Target, a type II toxin-antitoxin system PemK/MazF family toxin from Caulobacteraceae, possibly one domain of it: MSAQYRPFDVVAVAFGEGASAKRRPALIVSNPEFEKATGLVWVAMITTPDHARRFGDIPINDQRAAGLPATSVVRASKLATLAVGKIKRRLGSLSETDRAGARVALRAAAGFS
Binder, the 76-residue starting design: MTDEELYIILLAILKTHSFLGFSGPAREVARQLEKAMASGASMEDIAKLAVRYHELTQDEIEAWLLSDDDDDLEVE

The site on the target was a mix of greasy and positively charged surface. F34, L40 and W42 offered nonpolar and aromatic faces, as did L79, A80 and L82, with A109, A110 and F112 near the chain end. Around them lay basic residues: K22, R23, R24, R54, R75, K78, K86 and R103. The binder met this surface with its first helix, its third helix and an acidic C-terminal loop. Every structure and every effect below was computed by a structure prediction model, and none has been confirmed by experiment.

The first round paired I9L with L11K, both on the binder's first helix. What happened to predicted binding with this pair was that it went down. Position 9 kept its contacts with the target's V29 and W42. L11 had only grazed A110, and the lysine settled against nothing. Nearby, I8 lost F112 and A12 lost A109. A charged lysine probably suited this greasy edge poorly, though the pair was not separated. The parent stayed as it was.

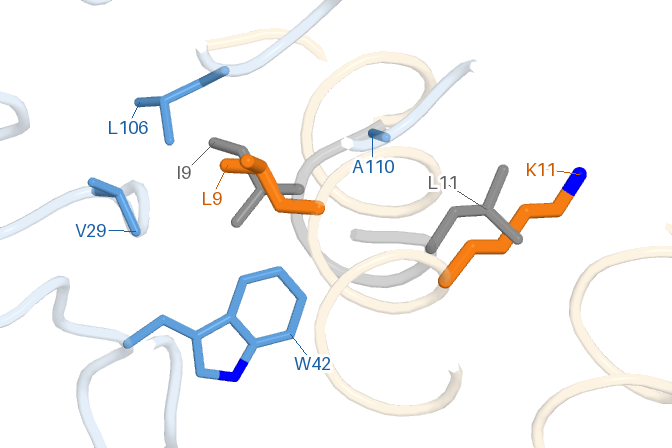
I9L and L11K near the target's V29, W42, L106 and A110, with the old side chains in gray, the new ones in orange and the target's residues in blue. These views use one predicted model apiece and draw its polar contacts as dashes; the text goes by what most predictions agree on, which may be fewer bonds.

The next round made a single mutation, A50N, on the binder's third helix. Introduced into the binder, it gave a predicted affinity that was improved. A50 had rested against the target's F34. N50 kept that contact and added hydrogen bonds to W42 and T81. The likely reason is that asparagine's polar amide can form hydrogen bonds, which alanine's methyl group cannot. A50N was carried forward into the parent.

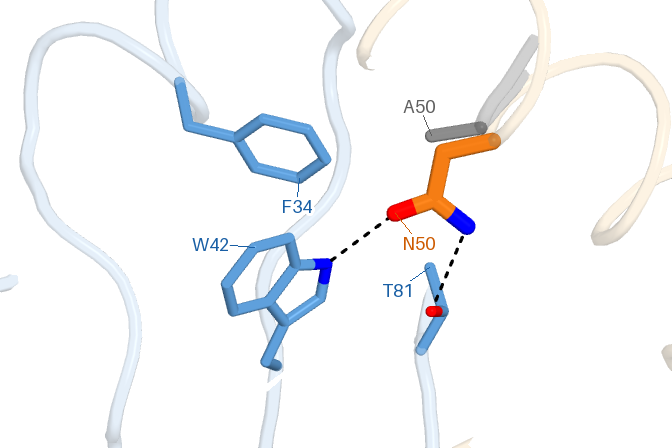
A50N beside the target's F34, W42 and T81.

Round three trimmed two residues of the first helix, L6A and A12G. Judged against the parent, the pair conferred no real change in predicted binding. L6 had touched the target's N31 and W42, and A6 kept only W42. A12 had sat against A109 and A110, while G12 was left with faint contact to L79 and A110. Smaller side chains reach less surface, yet the prediction held, and the contacts don't explain why. The parent was kept.

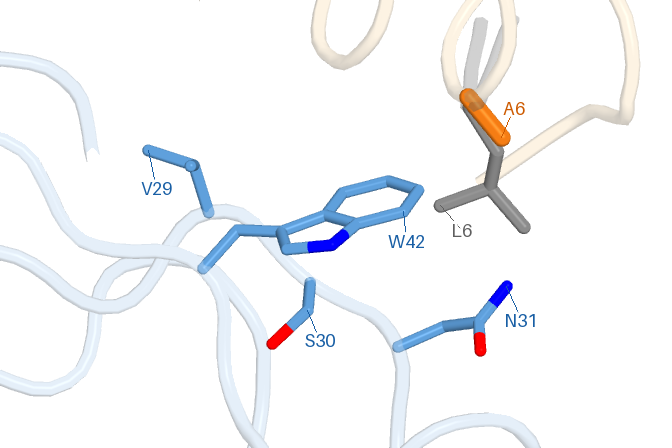
L6A near the target's V29, S30, N31 and W42.

Round four brought I9S and T16I, again on the first helix. The consequence for complex formation was, by prediction, no clear difference. S9 still touched the target's V29 and W42, and its side chain gained a hydrogen bond to the backbone of V29. I16 kept the contacts T16 had made with S77 and L79. The new hydrogen bond may have made up for the lost greasy bulk at position 9. Neither mutation was carried forward.

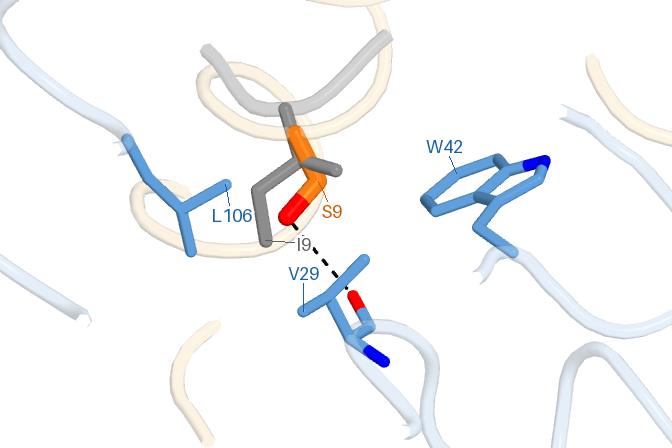
I9S near the target's V29, W42 and L106.

Round five tested V75I, near the end of the C-terminal loop. What happened to predicted binding was that it stayed put. V75 had nestled among the target's A12, R23, R24, P25, P69 and L91, with a backbone-to-backbone hydrogen bond to R23. I75 kept most of that company but lost R24 and the hydrogen bond. The two side chains are both greasy and close in size, which may be why little changed. The parent kept its valine.

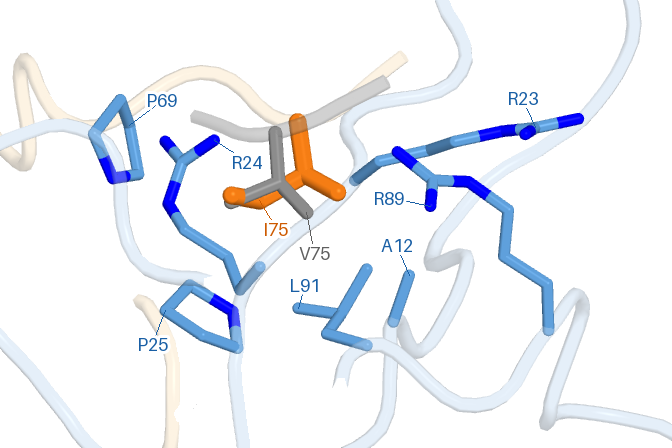
V75I among the target's A12, R23, R24, P25, P69, R89 and L91.

Round six tried L73Y, in the same loop. Introduced into the binder, it gave a predicted affinity that was conserved. L73 had lain against the target's P25, I46, T47, T48 and P69. Y73 kept all five, added A70, and formed a hydrogen bond to S72 along with a backbone one to R24. Those extra contacts might have suggested a gain, and they don't explain why none was predicted. L73 remained in the parent.

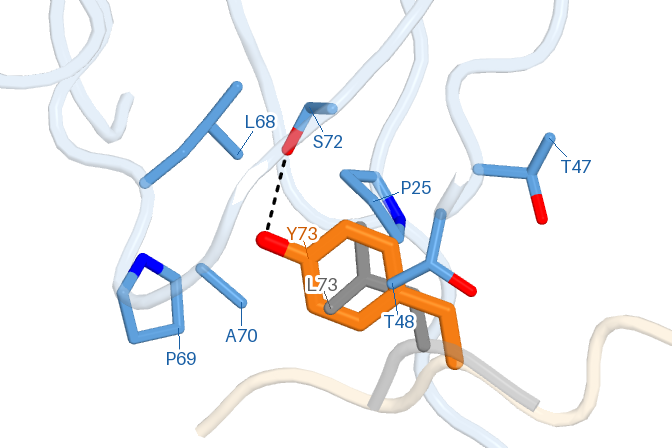
L73Y near the target's P25, T47, T48, L68, P69, A70 and S72.

Round seven replaced a loop acid with D71V. Judged against the parent, it conferred no clear change in predicted binding. D71 had made a hydrogen bond to the target's T48 through its own backbone. V71 only brushed T47 and T48. Elsewhere, the binder's K15 gained a hydrogen bond to the backbone of A110, and D70 gained a salt bridge with R54. Those gains may have offset the loss. D71 stayed.

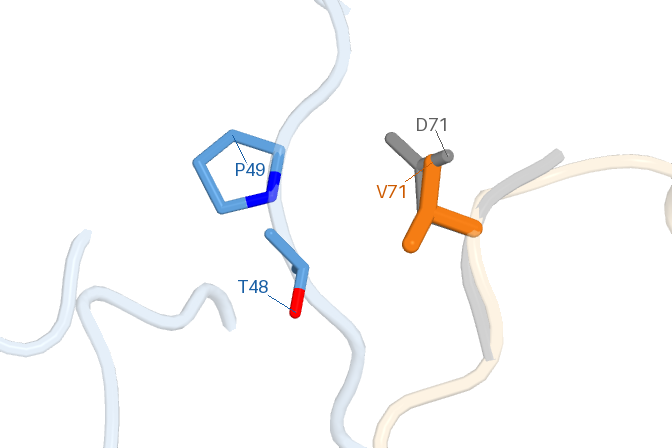
D71V near the target's T48 and P49.

Round eight combined N50I and W64H, both on the third helix. The consequence for complex formation was a predicted loss. I50 still touched the target's F34 and W42, but the hydrogen bonds to W42 and T81 were gone. H64 kept the backbone hydrogen bond to K78 without the side-chain contact W64 had made there. Isoleucine's side chain cannot form hydrogen bonds, a plausible part of the cost, though W64H could share the blame. Both were dropped.

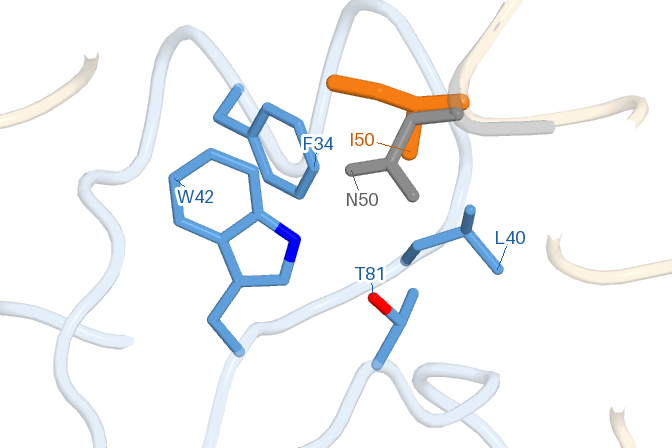
N50I near the target's F34, L40, W42 and T81.

Round nine paired L65Y with S67N, at the end of the third helix. What happened to predicted binding was that it held about level. L65 had been buried against the target's F15, M45, K78 and A80. Y65 kept only K78 of these, adding a backbone hydrogen bond to it and a side-chain one to the backbone of S77. N67 reached F15 and formed a hydrogen bond to R24, where S67 had done little. New polar contacts may have balanced the lost greasy ones. The parent was unchanged.

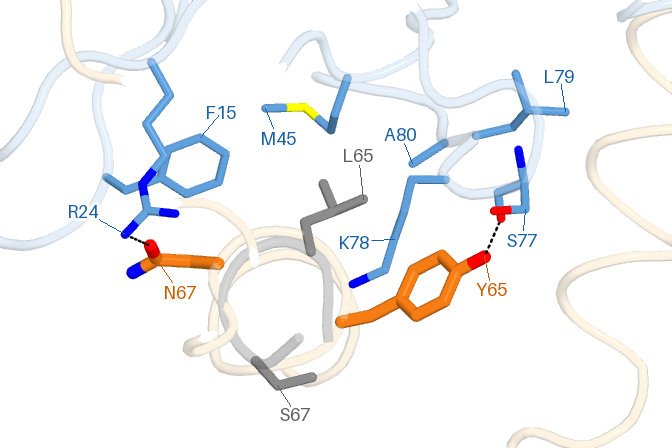
L65Y and S67N near the target's F15, R24, M45, S77, K78, L79 and A80.

Round ten joined L11F on the first helix to W64Y on the third. Introduced together, they gave a predicted affinity that was compromised. Y64 kept both of W64's contacts with the target's K78 and added a side-chain hydrogen bond to the backbone of S77. F11 lost the light touch on A110 that L11 had made. That small loss hardly accounts for the result, and the pair leaves the cause open. Neither mutation was kept.

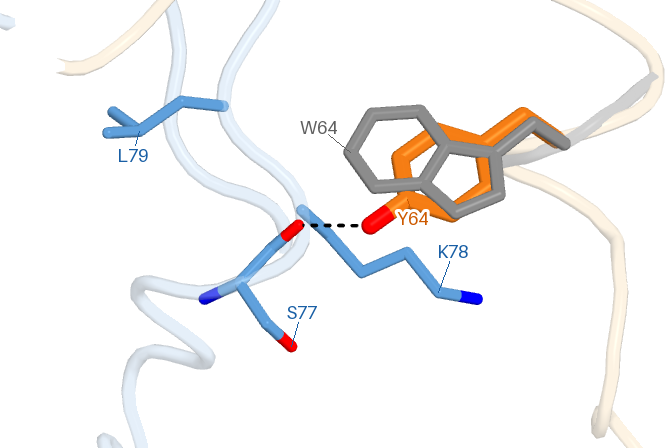
W64Y near the target's S77, K78 and L79.

Round eleven changed two loop acids, D68E and E74K. Judged against the parent, the pair conferred no clear change in predicted binding. D68 had formed a salt bridge with the target's R54 and touched K78, but E68 held neither. K74, like E74 before it, made only loose contact, now with R23 and P69. V75 and E76 also lost their hydrogen bonds to R23. With so much given up, the contacts don't explain the level result. The parent stood.

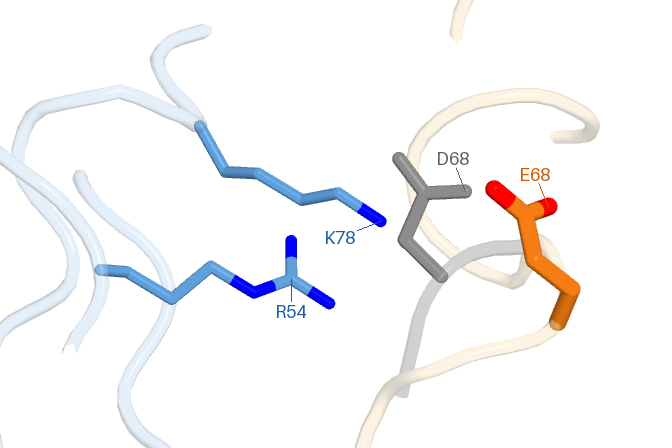
D68E near the target's R54 and K78.

Round twelve tested I13F, in the middle of the first helix. The consequence for complex formation was, by prediction, no real difference. I13 had rested on the target's W42, L79 and A80, and F13 touched the same three. Both side chains are greasy, which probably let one stand in for the other. Small shifts followed elsewhere: M1 gained a backbone hydrogen bond to N31, while I8 lost F112. I13 stayed.

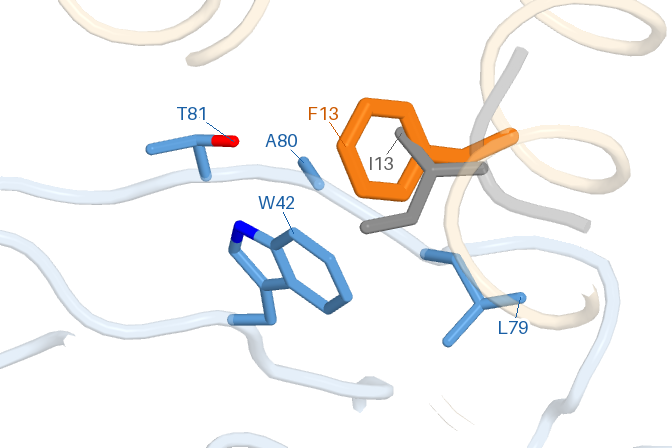
I13F near the target's W42, L79, A80 and T81.

Round thirteen brought back L73Y, this time with T16S on the first helix. What happened to predicted binding was that it went up. S16 gave up T16's contacts with the target's S77 and L79 side chains, but its own side chain formed a hydrogen bond to the backbone of L79. Y73 again added A70 and a hydrogen bond to S72. L73Y alone had left this same parent level, so the gain may depend on the serine or on the combination; T16S was not tried alone. Both were carried forward.

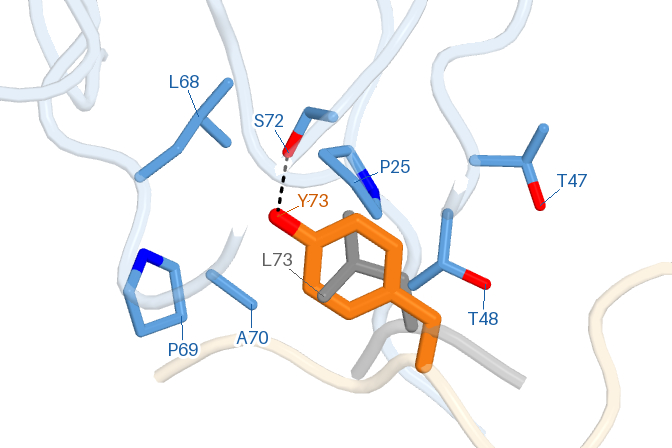
L73Y near the target's P25, T47, T48, L68, P69, A70 and S72.

Round fourteen set L6Q on the first helix beside D71G in the loop. Introduced into the binder, the pair gave a predicted affinity that was improved. Q6 kept the target's W42 but lost N31. G71 lost D71's salt bridge with R24. The gains lay elsewhere: M1 formed a backbone hydrogen bond to N31, E62 touched K86, and L65 regained K78. The edited residues' own contacts don't explain the improvement, and neither mutation can claim it alone. Both joined the parent.

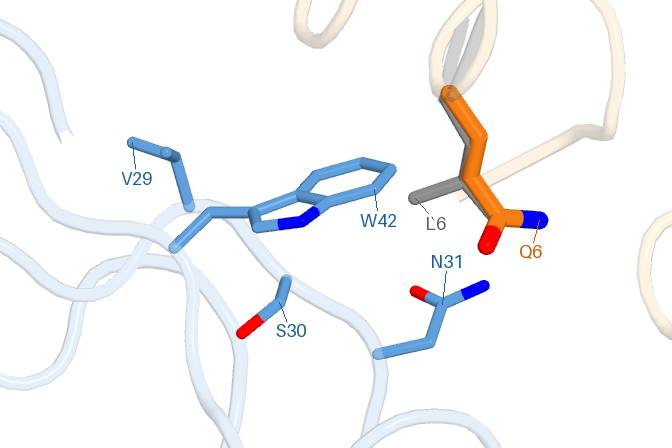
L6Q near the target's V29, S30, N31 and W42.

Round fifteen paired S16H on the first helix with H54Y on the third. Judged against the parent, the pair conferred greatly diminished predicted binding. H16 lost the hydrogen bond to the backbone of the target's L79 and touched S77 instead. Y54 kept L40 and L82, added T81 and A83, and formed a side-chain hydrogen bond to the backbone of A83. Meanwhile I9 lost L106 and K15 lost A110. Both new side chains are larger, and the added bulk may have disturbed the fit. The parent was kept.

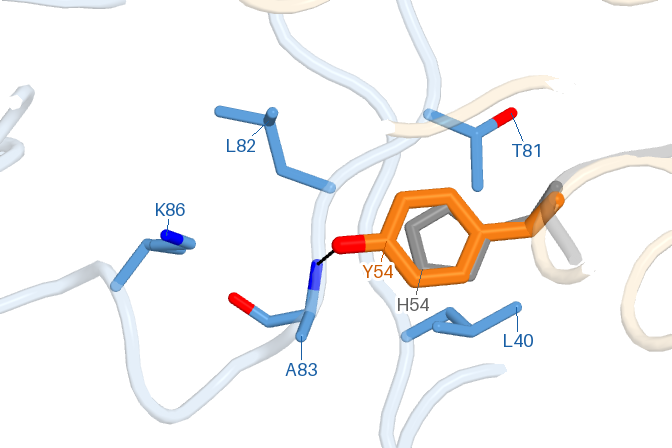
H54Y near the target's L40, T81, L82, A83 and K86.

Round sixteen combined N50T and H54F on the third helix. The consequence for complex formation was a large predicted loss. T50 still touched the target's F34, but the hydrogen bonds to W42 and T81 disappeared. F54 kept L40 and L82 and added T81 and A83. S16 also lost its hydrogen bond to the backbone of L79. The missing hydrogen bonds are a likely part of the cost, but the pair cannot say how much belongs to position 54. Neither was kept.

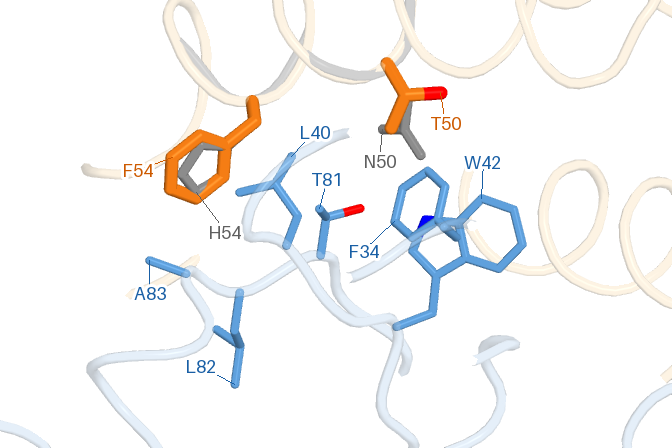
N50T and H54F near the target's F34, L40, W42, T81, L82 and A83.

Round seventeen returned to V75I, now in the improved parent. What happened to predicted binding was that it stayed about level. I75 kept the target's A12, R23, P25, P69 and L91, along with the backbone hydrogen bond to R23, and lost only R24. As before, two similar greasy side chains seemed interchangeable. The valine remained.

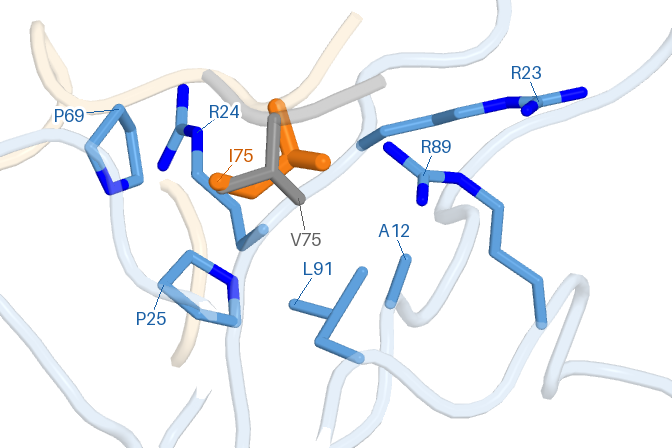
V75I in the later parent, among the target's A12, R23, R24, P25, P69, R89 and L91.

Round eighteen put W64E on the third helix and D68R in the loop. Introduced together, they gave a predicted affinity that was compromised. E64 lost W64's backbone hydrogen bond to the target's K78 and most of the contact there. D68 had formed salt bridges with R54, R75 and K78, and R68 formed none. A positive side chain facing three positive residues should be repelled, which probably contributed. The parent stayed.

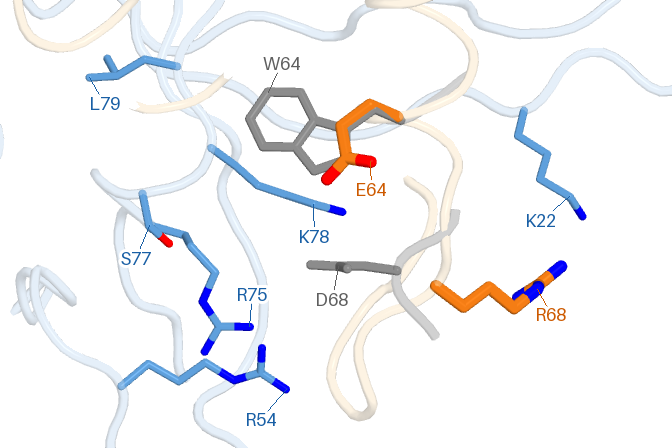
W64E and D68R near the target's K22, R54, R75, S77, K78 and L79.

Round nineteen joined E5G on the first helix to Y73Q in the loop. Judged against the parent, the pair conferred diminished predicted binding. G5 could not replace E5's salt bridge with the target's R103, since glycine has no charged side chain. Q73 kept P25, T48 and the hydrogen bond to S72 but lost T47, P69 and A70. M1 also lost F8, V29 and its hydrogen bond to N31. Which mutation cost more is unknown, and neither was kept.

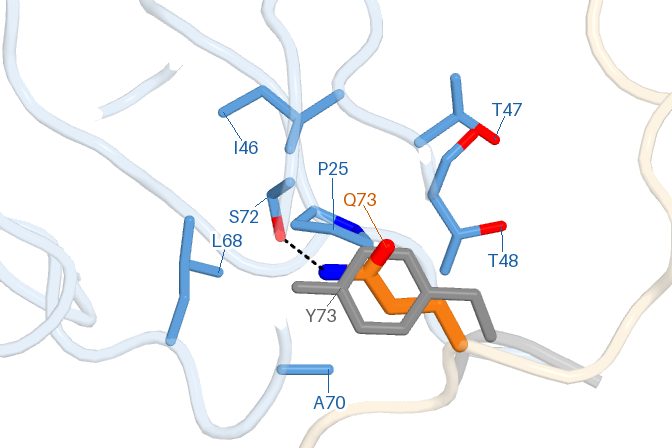
Y73Q near the target's P25, I46, T47, T48, L68, A70 and S72.

The best design was therefore the parent that came out of round fourteen, carrying L6Q, T16S, A50N, D71G and L73Y. Its predicted binding was far better than that of the starting design.

Final design: MTDEEQYIILLAILKSHSFLGFSGPAREVARQLEKAMASGASMEDIAKLNVRYHELTQDEIEAWLLSDDDGDYEVE

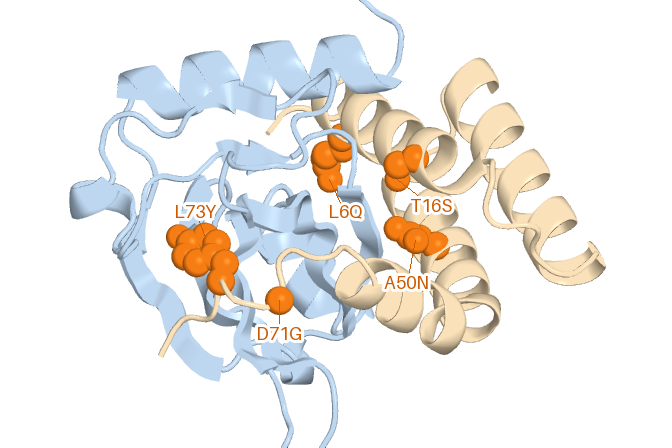
The whole final complex, with the target in pale blue, the binder in pale orange and the side chains that differ from the start shown as orange spheres.

For this target, the predictions favor a binder that matches greasy surface with greasy side chains and basic surface with acids, with a few well-placed polar groups between. The clearest single lesson is at position 50, where asparagine, touching F34 and hydrogen bonded to W42 and T81, beat alanine. Isoleucine and threonine lost those bonds and fared worse, each alongside another change.

On the first helix, position 13 wants a greasy side chain against W42, L79 and A80, and isoleucine or phenylalanine will do. Serine at 16 looks useful for its hydrogen bond to the backbone of L79, though it was only tested in company. Position 6 seems tolerant. Leucine at 11 and glutamate at 5, which faces R103, are safer left alone, since the pairs that changed them did worse.

On the third helix, tryptophan at 64 is best kept: histidine, tyrosine and glutamate all appeared in losing pairs. So is histidine at 54, because both pairs that put a larger aromatic there lost heavily.

In the loop, position 75 accepts valine or isoleucine. Tyrosine at 73 is a reasonable choice, although its benefit showed only alongside T16S. Position 68 faces R54, R75 and K78, so an acid belongs there and a positive charge is best avoided.